# Mutating a nanobody against an antibiotic biosynthesis monooxygenase

Target, an antibiotic biosynthesis monooxygenase from the FCB group (possibly a single domain): MTENIFWLFEAVIKPGEYDNFKTVMEEMIASTEQEPGTSNYEFFLNADRTVCHIYERYADSDAALTHVGNFGANFAERFMASVEPKKFVVYGPASDPLKEVLDGFGVEYMTPLDGFAK

Starting nanobody: QVQLQESGGGLEQAGDSLRLSCAASGLTFDFYILGWFRQAPGKEREFVAYINSNGNRTYYTNSVKGRFTISRDNAKNTVYLQMNSLKPEDTAVYYCARVIFGLSPVDESEYDYWGQGTQVTVSS

The predicted pose of the binder on its target:
Amino acid sequence: MTENIFWLFEAVIKPGEYDNFKTVMEEMIASTEQEPGTSNYEFFLNADRTVCHIYERYADSDAALTHVGNFGANFAERFMASVEPKKFVVYGPASDPLKEVLDGFGVEYMTPLDGFAK
Amino acid sequence: QVQLQESGGGLEQAGDSLRLSCAASGLTFDFYILGWFRQAPGKEREFVAYINSNGNRTYYTNSVKGRFTISRDNAKNTVYLQMNSLKPEDTAVYYCARVIFGLSPVDESEYDYWGQGTQVTVSS
């Protein structure tokens, strides 16, 4: 692997915004499924449906930049209106161009140490 | 509710220094890029500077490089703009703002919350 970039994004869904969040989430999933470099794009909720985790996995930094560009162009305003971001952890060998985009947020980078992915 | 409030504006003479502050509430401050913009009378609002969430990357428009410094104190939920060597052309209302998503933080369309502004006037 190990050019893969993947991340966990945690956000609180704003009170009263769940239906808007769900609508934009469904559009984001449909759009992201068409990205050939994106292998995982999964949304998870905590028990009371107020906190969302999004797990995302990309073939490399260029694939991640493609996704970030699509998100920014088509969904960012609506998505960010529905949530308050809390945490952003990025795993893998992120390139300098990808870091320049992501460093705008409270991102924590975790670079590869050891292990495998099947 | 997210609120941004600028302070520290005033009347200065050319060559003087001034420090603007922007206090934030109602948001996860240490997650966001914050920026300063300014609008001179009769002109469009223009980008001045931005600072990333942990403060280790800053960017400036060319006309203020070397004279202005943006900084942030995440413990106080505050962003600052230190303005040195002021010129009459720095006269404007200065706004702080929060980025929606950080693709192009020089572009004001990337910002979703704006302060009310603070007036800076520089006379010769």

In the starting model, CDR1 reached the target's Glu84 to Lys86 and Gly104 to Gly106, CDR2 lay along its Glu100 to Gly106, and CDR3 covered a helical surface between its Val68 and Met80. Numbering runs sequentially along each chain, without an antibody scheme.

All structures and changes in binding described here were computed, and none was measured. Each round mutated the best design so far, called the reference, and was compared with it.

## Round 1: p.Asn52Phe/p.Ser53Trp

The binder's Asn52 hydrogen-bonded to the backbone of target Asp103, and its Ser53 to that of target Phe105 and Gly106. Making both aromatic was computed to be unfavorable, and the variant could not be placed reliably. Losing small backbone partners and adding bulk may both have hurt.

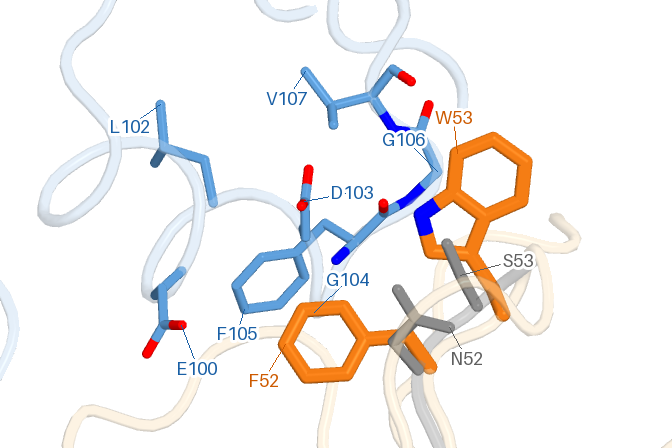
The p.Asn52Phe/p.Ser53Trp variant laid onto the earlier pose near target Asp103 to Gly106, with old side chains gray, new ones orange and target residues blue. Only one of the repeated predictions is pictured each time, with dashes for its possible hydrogen bonds; the description keeps to bonds found in a majority of the models.

## Round 2: p.Ser53Gly/p.Gly102Tyr

This pair removed the hydroxyl of binder Ser53 and put a ring at binder Gly102, which had only grazed target Phe105. It was predicted to destabilize the complex, leaving the binding mode uncertain. Glycine cannot make serine's side-chain hydrogen bonds, and tyrosine may have lacked room.

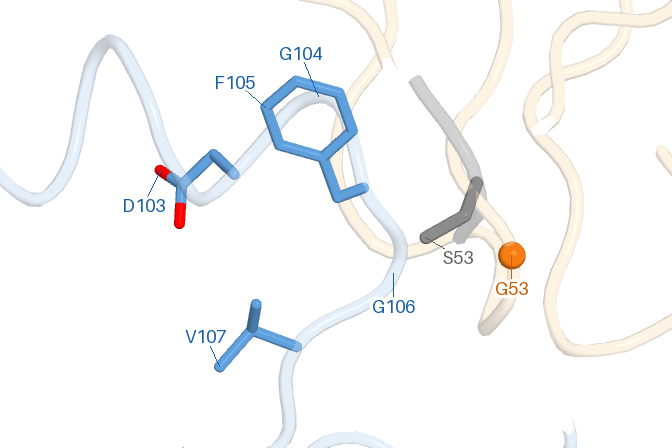
The p.Ser53Gly site beside target Asp103 to Val107.

## Round 3: p.Asn52Leu/p.Arg57Phe

Binder Asn52 and Arg57 both met target Asp103, the arginine forming salt bridges with it and with target Glu100. The hydrophobic replacements were computed to be unfavorable. No dependable pose emerged, plausibly because neither could complement this acidic patch.

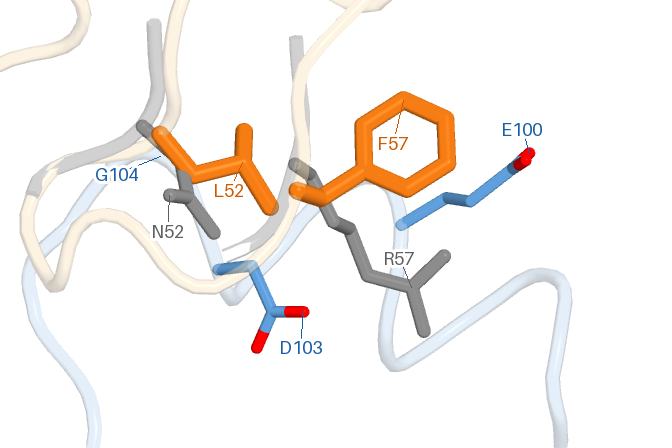
The p.Asn52Leu/p.Arg57Phe pair with target Glu100, Asp103 and Gly104.

## Round 4: p.Ile33Glu/p.Phe101Tyr

Binder Ile33 rested on target Gly104, sharing a backbone hydrogen bond, while binder Phe101 sat among target Val68, Phe71, Gly72, Ala76 and Phe105. The mutations were predicted to destabilize the complex and gave no trustworthy model. Burying a charge or a hydroxyl against nonpolar surface could have been costly.

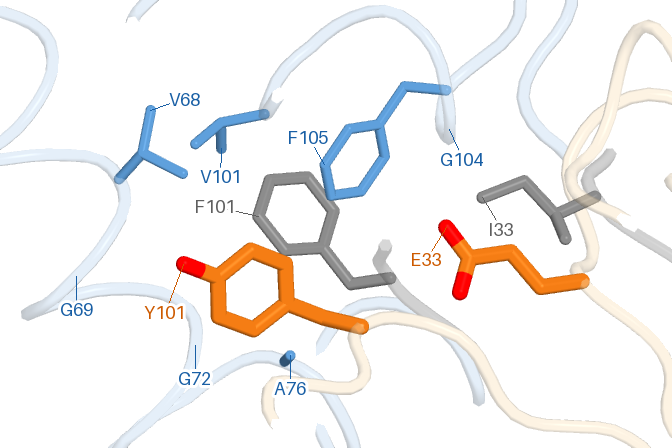
The p.Ile33Glu/p.Phe101Tyr pair near target Val68, Gly72, Gly104 and Phe105.

## Round 5: p.Ser53Glu/p.Gly102Leu

Binder Ser53 and Gly102, both next to target Phe105, were each enlarged. The computed effect was unfavorable, with the docking unresolved. Glutamate cannot donate a hydrogen bond as serine does, and leucine may have crowded CDR3.

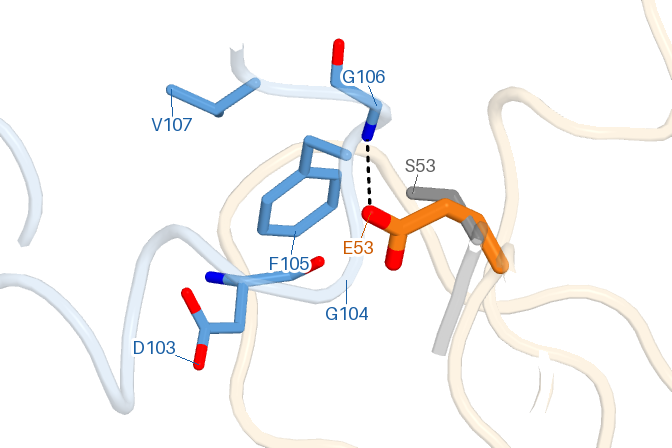
The p.Ser53Glu site against target Asp103 to Val107.

## Round 6: p.Tyr32Val/p.Ile33Gln

In CDR1, Tyr32 leaned on target Pro85 and Ile33 on target Gly104. Changing both was predicted to destabilize the complex, and no convincing arrangement was found. A shorter side chain and a more polar one may have weakened these contacts. The starting design remained the reference.

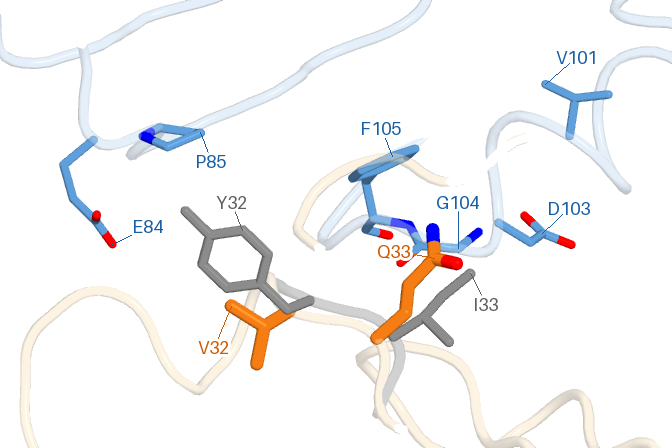
The p.Tyr32Val/p.Ile33Gln variant superimposed on the earlier pose, with target Pro85 and Gly104.

## Round 7: p.Phe29Tyr/p.Ile100Val

Binder Phe29 had no consistent contact with the target, whereas binder Ile100 touched target Glu77 and Met80. Adding a hydroxyl to one and trimming the other was computed to be strongly favorable, and the variant became the reference.

The pose shifted. Tyr29 hydrogen-bonded to target Glu77 and lay against it, Met80 and Ala81, while Val100 added target Ala76 to isoleucine's contacts. Binder Thr28 traded side-chain hydrogen bonds at target Glu84 and Pro85 for a backbone bond to Lys14. Binder Phe31 left target Pro85 and gained Met80 and Gly104. Closer seating on the helix probably helped, though neither mutation was tested alone.

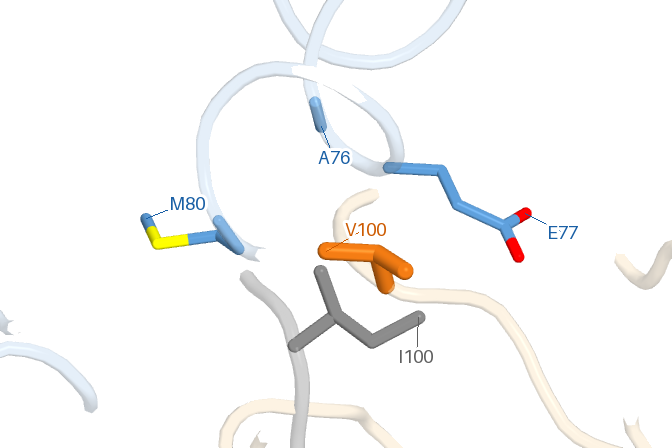
The p.Ile100Val site with target Ala76, Glu77 and Met80.

## Round 8: p.Phe31Tyr/p.Ser53Tyr

Binder Phe31 now contacted target Met80, Gly104 and Phe105, and binder Ser53 bonded to the backbone of Gly104. Two tyrosines here were predicted to destabilize the complex severely, and the pose became unreliable. Position 53 was the likelier culprit, since every pair that replaced its serine fared poorly, but a buried hydroxyl at 31 may also have mattered.

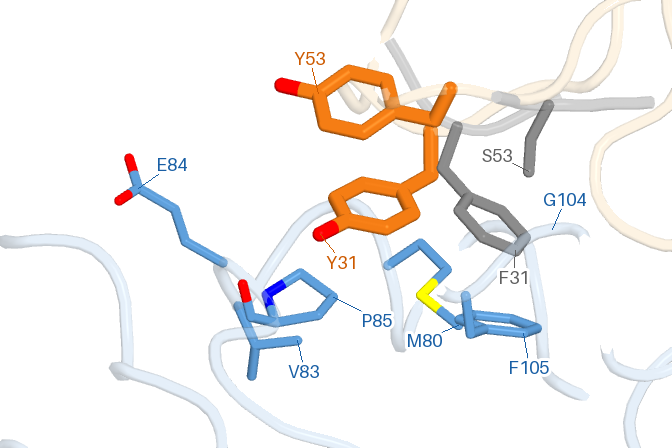
The p.Phe31Tyr/p.Ser53Tyr pair near target Met80, Gly104 and Phe105.

## Round 9: p.Phe101Trp/p.Leu103Phe

The binder's Phe101 and Leu103 shared the target's Val68 and Val101, the former also reaching Gly72 and Phe105, the latter Gly69. Enlarging both was computed to be highly unfavorable. With no credible pose to inspect, overfilling of this hydrophobic patch was only a possible explanation.

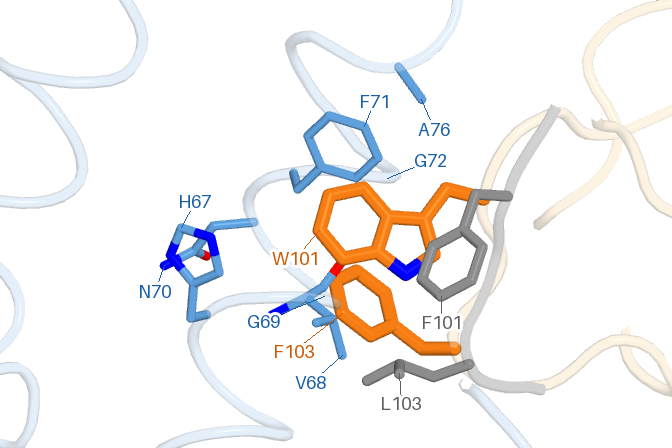
The p.Phe101Trp/p.Leu103Phe variant overlaid on the earlier pose, beside target Val68, Gly69, Phe71 and Gly72.

## Round 10: p.Asn54Lys/p.Asn56His

Both binder asparagines hydrogen-bonded to the backbone of target Asp103, and Asn54 also to that of Gly104. Their replacement was predicted to destabilize the complex greatly, with no settled binding mode. Although lysine might seem to suit an acidic neighborhood, short amides probably matched the backbone's geometry better.

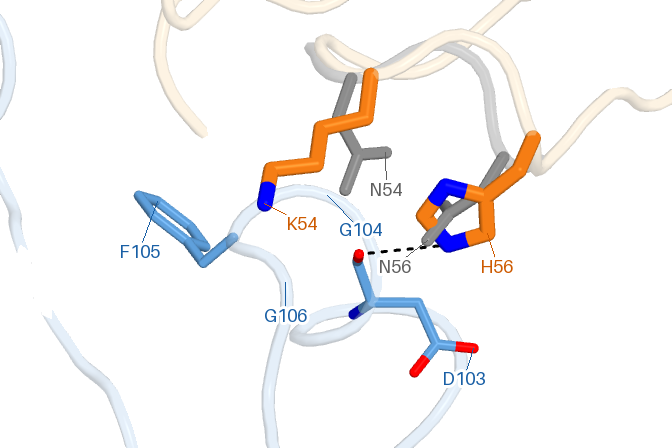
The p.Asn54Lys/p.Asn56His pair along target Asp103 to Gly106.

## Round 11: p.Arg98Trp/p.Phe101Trp

Binder Arg98 formed a salt bridge with target Glu77, and binder Phe101 occupied the patch around target Val68 and Phe105. A tryptophan at each was computed to be very unfavorable, and the nanobody's position was left in doubt. As in round 9, excess bulk in CDR3 was a plausible cause.

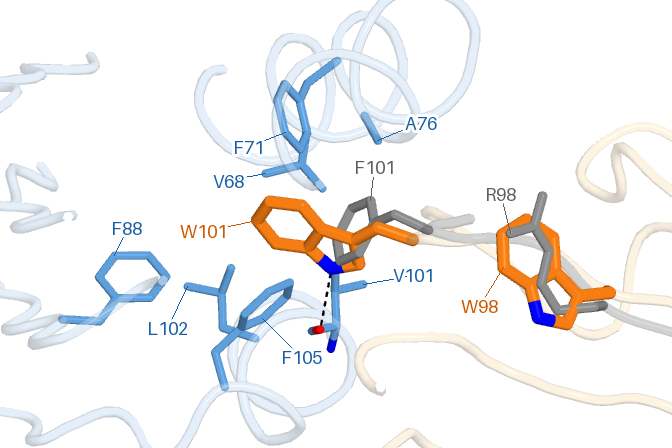
The p.Arg98Trp/p.Phe101Trp pair, with target Val68, Phe71, Ala76 and Phe105.

## Round 12: p.Tyr50His/p.Phe101Val

Binder Tyr50 only brushed target Glu100, while binder Phe101 touched target Val68, Gly72, Val101 and Phe105. Shrinking both was predicted to stabilize the complex, and both mutations were carried forward.

His50 made no lasting contact, and the binder's new Val101 sat against target Phe71 and Gly72. Given the results with tyrosine and tryptophan, a compact side chain may have fitted this helix more easily, though His50 could have contributed indirectly.

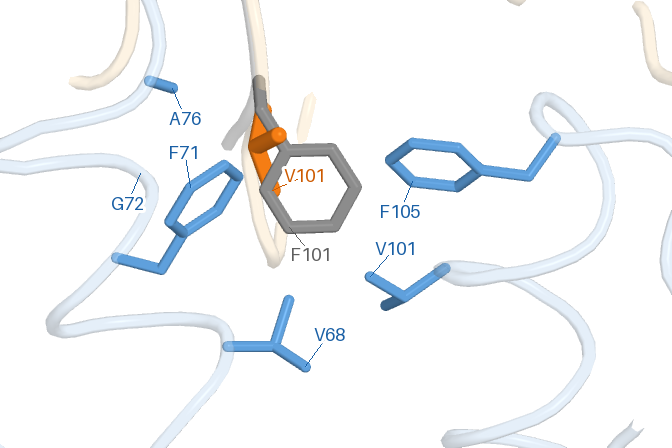
The p.Phe101Val site with target Val68, Phe71, Gly72 and Phe105.

## Round 13: p.Arg98Asn/p.Gly102Ala

These mutations removed the salt bridge from binder Arg98 to target Glu77 and added a methyl group at binder Gly102, which skimmed target Val101. The pair was computed to be favorable and entered the reference.

Asn98 had no persistent target contact, and Ala102 remained marginal. Binder Tyr113, however, now lay against target Glu77 and hydrogen-bonded to it. Binder Tyr29 lost its own bond to Glu77 and its contact with target Ala81, and binder Phe31 left target Met80. Removing arginine may have made room for Tyr113, or alanine may have stiffened the loop without the bulk of tyrosine or leucine.

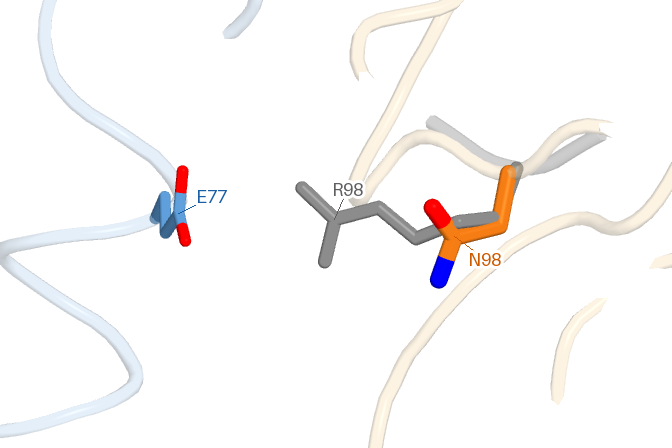
The p.Arg98Asn site and target Glu77.

## Round 14: p.Asn54Lys/p.Ser104Lys

Binder Asn54 bonded to the backbone of target Asp103 and touched Gly104, whereas binder Ser104 had no regular partner. The two lysines were predicted to destabilize the complex. Lys54 reached target Gly106 but lost the hydrogen bond, and Lys104 found no stable contact. The added positive charge apparently bought nothing to offset that loss.

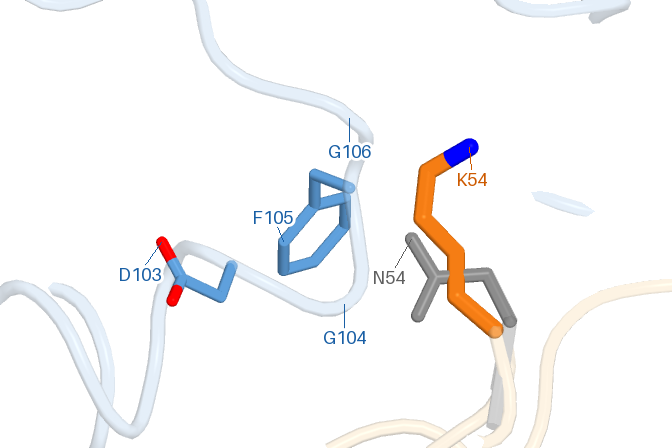
The p.Asn54Lys site beside target Asp103 to Gly106.

## Round 15: p.Asn56Glu/p.Tyr113Val

Binder Asn56 by now only skirted target Asp103 and Gly104, while binder Tyr113 held target Glu77. Replacing them was computed to be unfavorable.

Neither new residue engaged the target. Binder Phe31 exchanged target Gly104 for Pro85, and binder Val100 and Val101 lost target Glu77 and Gly72, respectively. Losing the tyrosine probably loosened CDR3, and glutamate near target Asp103 may have added repulsion.

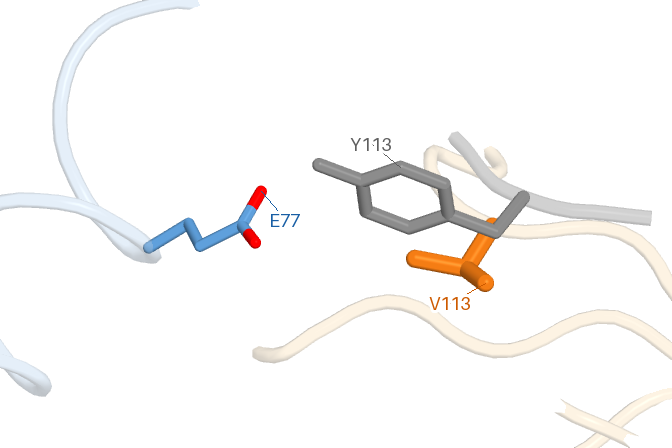
The p.Tyr113Val site and target Glu77.

## Round 16: p.Phe31Trp/p.Leu103Asn

Binder Phe31 touched target Gly104 and Phe105, and binder Leu103 covered target Leu65, Val68, Gly69 and Val101. The pair was computed to be roughly neutral and was not kept.

Trp31 spread across target Phe9, Met80, Pro85 and Phe105. Asn103 exchanged leucine's nonpolar contacts for a hydrogen bond to the backbone of target Leu65, and binder Val101 lost target Gly72. Gains in CDR1 may have canceled losses in CDR3.

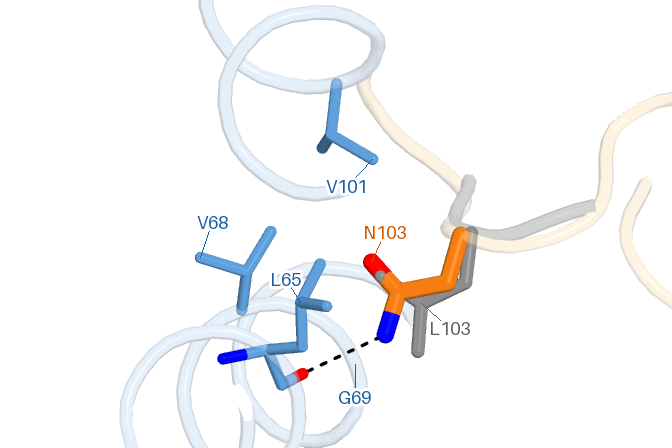
The p.Leu103Asn site with target Leu65, Val68, Gly69 and Val101.

## Round 17: p.Thr28Tyr/p.Asn54Leu

Binder Thr28 bonded through its backbone to target Lys14, and binder Asn54 bonded to the backbone of target Asp103. These substitutions were predicted to destabilize the complex.

Tyr28 kept the Lys14 bond and added contacts with target Glu77 and Ala81. Leu54 still touched target Gly104 but could not replace the amide's hydrogen bond. That loss, shared with round 14, was the likeliest cause.

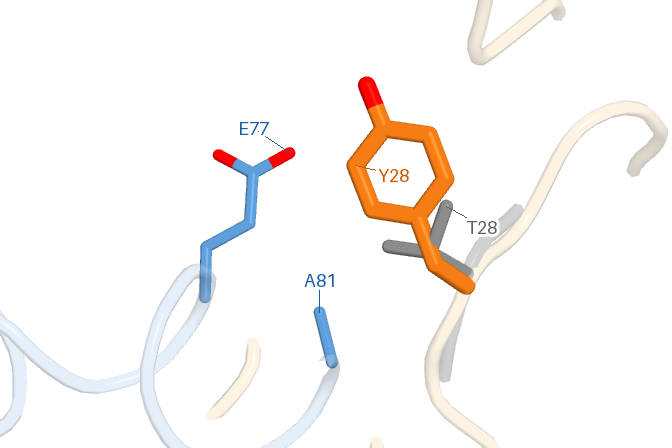
The p.Thr28Tyr site near target Glu77 and Ala81.

## Round 18: p.Tyr29His/p.Phe31Thr

Binder Tyr29 lay on target Glu77 and Met80, and binder Phe31 on target Gly104 and Phe105. The smaller, polar replacements left predicted stability essentially unchanged, so the reference stood.

His29 hydrogen-bonded to target Glu77 and retained Met80, while Thr31 touched target Met80 and Phe105. Binder Tyr32 and Tyr59 gained bonds to target Glu77 and Glu100, respectively, but binder Tyr113 lost its bond to Glu77 and binder Val101 left target Gly72. The exchanges seemed to balance.

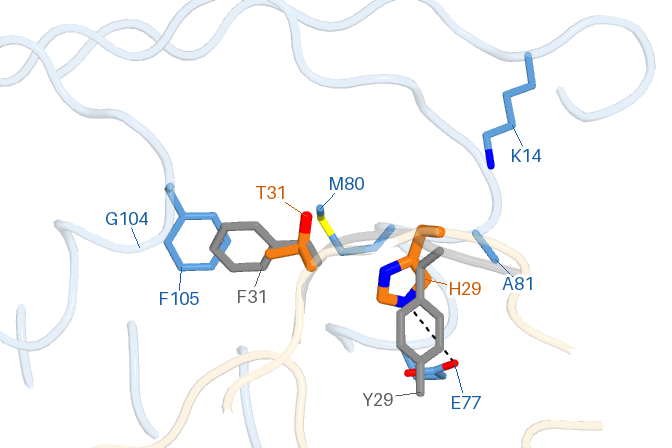
The p.Tyr29His/p.Phe31Thr pair with target Glu77, Met80, Gly104 and Phe105.

## The resulting design

The best design overall came from round 13 and carried p.Phe29Tyr/p.Tyr50His/p.Arg98Asn/p.Ile100Val/p.Phe101Val/p.Gly102Ala. Its interface was modeled with confidence, and it was predicted to form a far more stable complex than the starting nanobody.

Final sequence: QVQLQESGGGLEQAGDSLRLSCAASGLTYDFYILGWFRQAPGKEREFVAHINSNGNRTYYTNSVKGRFTISRDNAKNTVYLQMNSLKPEDTAVYYCANVVVALSPVDESEYDYWGQGTQVTVSS

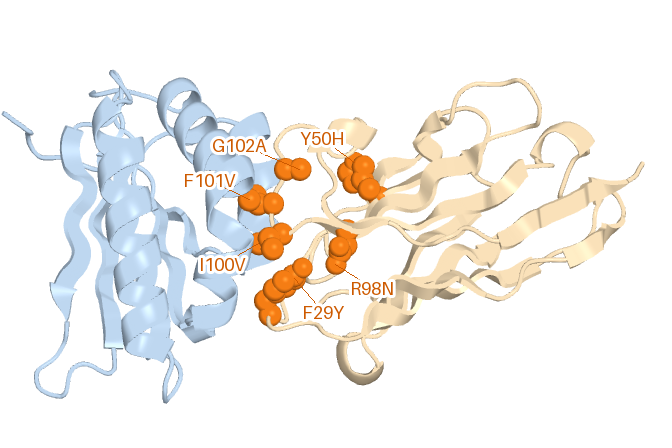
The whole final complex, with the target pale blue, the binder pale orange and side chains that differ from the start as orange spheres.

## What this target wants from a binder

On the target's helical surface from Leu65 to Met80, the predictions favored modest nonpolar side chains: valines at binder positions 100 and 101, with alanine at 102 and leucine at 103. Around target Glu77 and Met80, they favored rings able to donate hydrogen bonds, namely binder Tyr29 and Tyr113, with histidine tolerated at 29. The salt bridge from binder position 98 appeared dispensable. Binder Asp112 remained near target Glu77, a possible repulsion that went untested.

Along the target's Glu100 to Gly106, the predictions favored keeping CDR2's small polar residues, especially Asn54 with its bond to the target backbone, and keeping Arg57 opposite target Asp103. Binder position 31, against target Phe105, appeared more permissive, accepting tryptophan or threonine in neutral pairs.

The predictions disfavored large side chains at binder position 102, anything larger than phenylalanine at 101, polar replacements for Ile33, and substitutions at 52 to 54. Because all mutations came in pairs, each of these preferences remains an inference.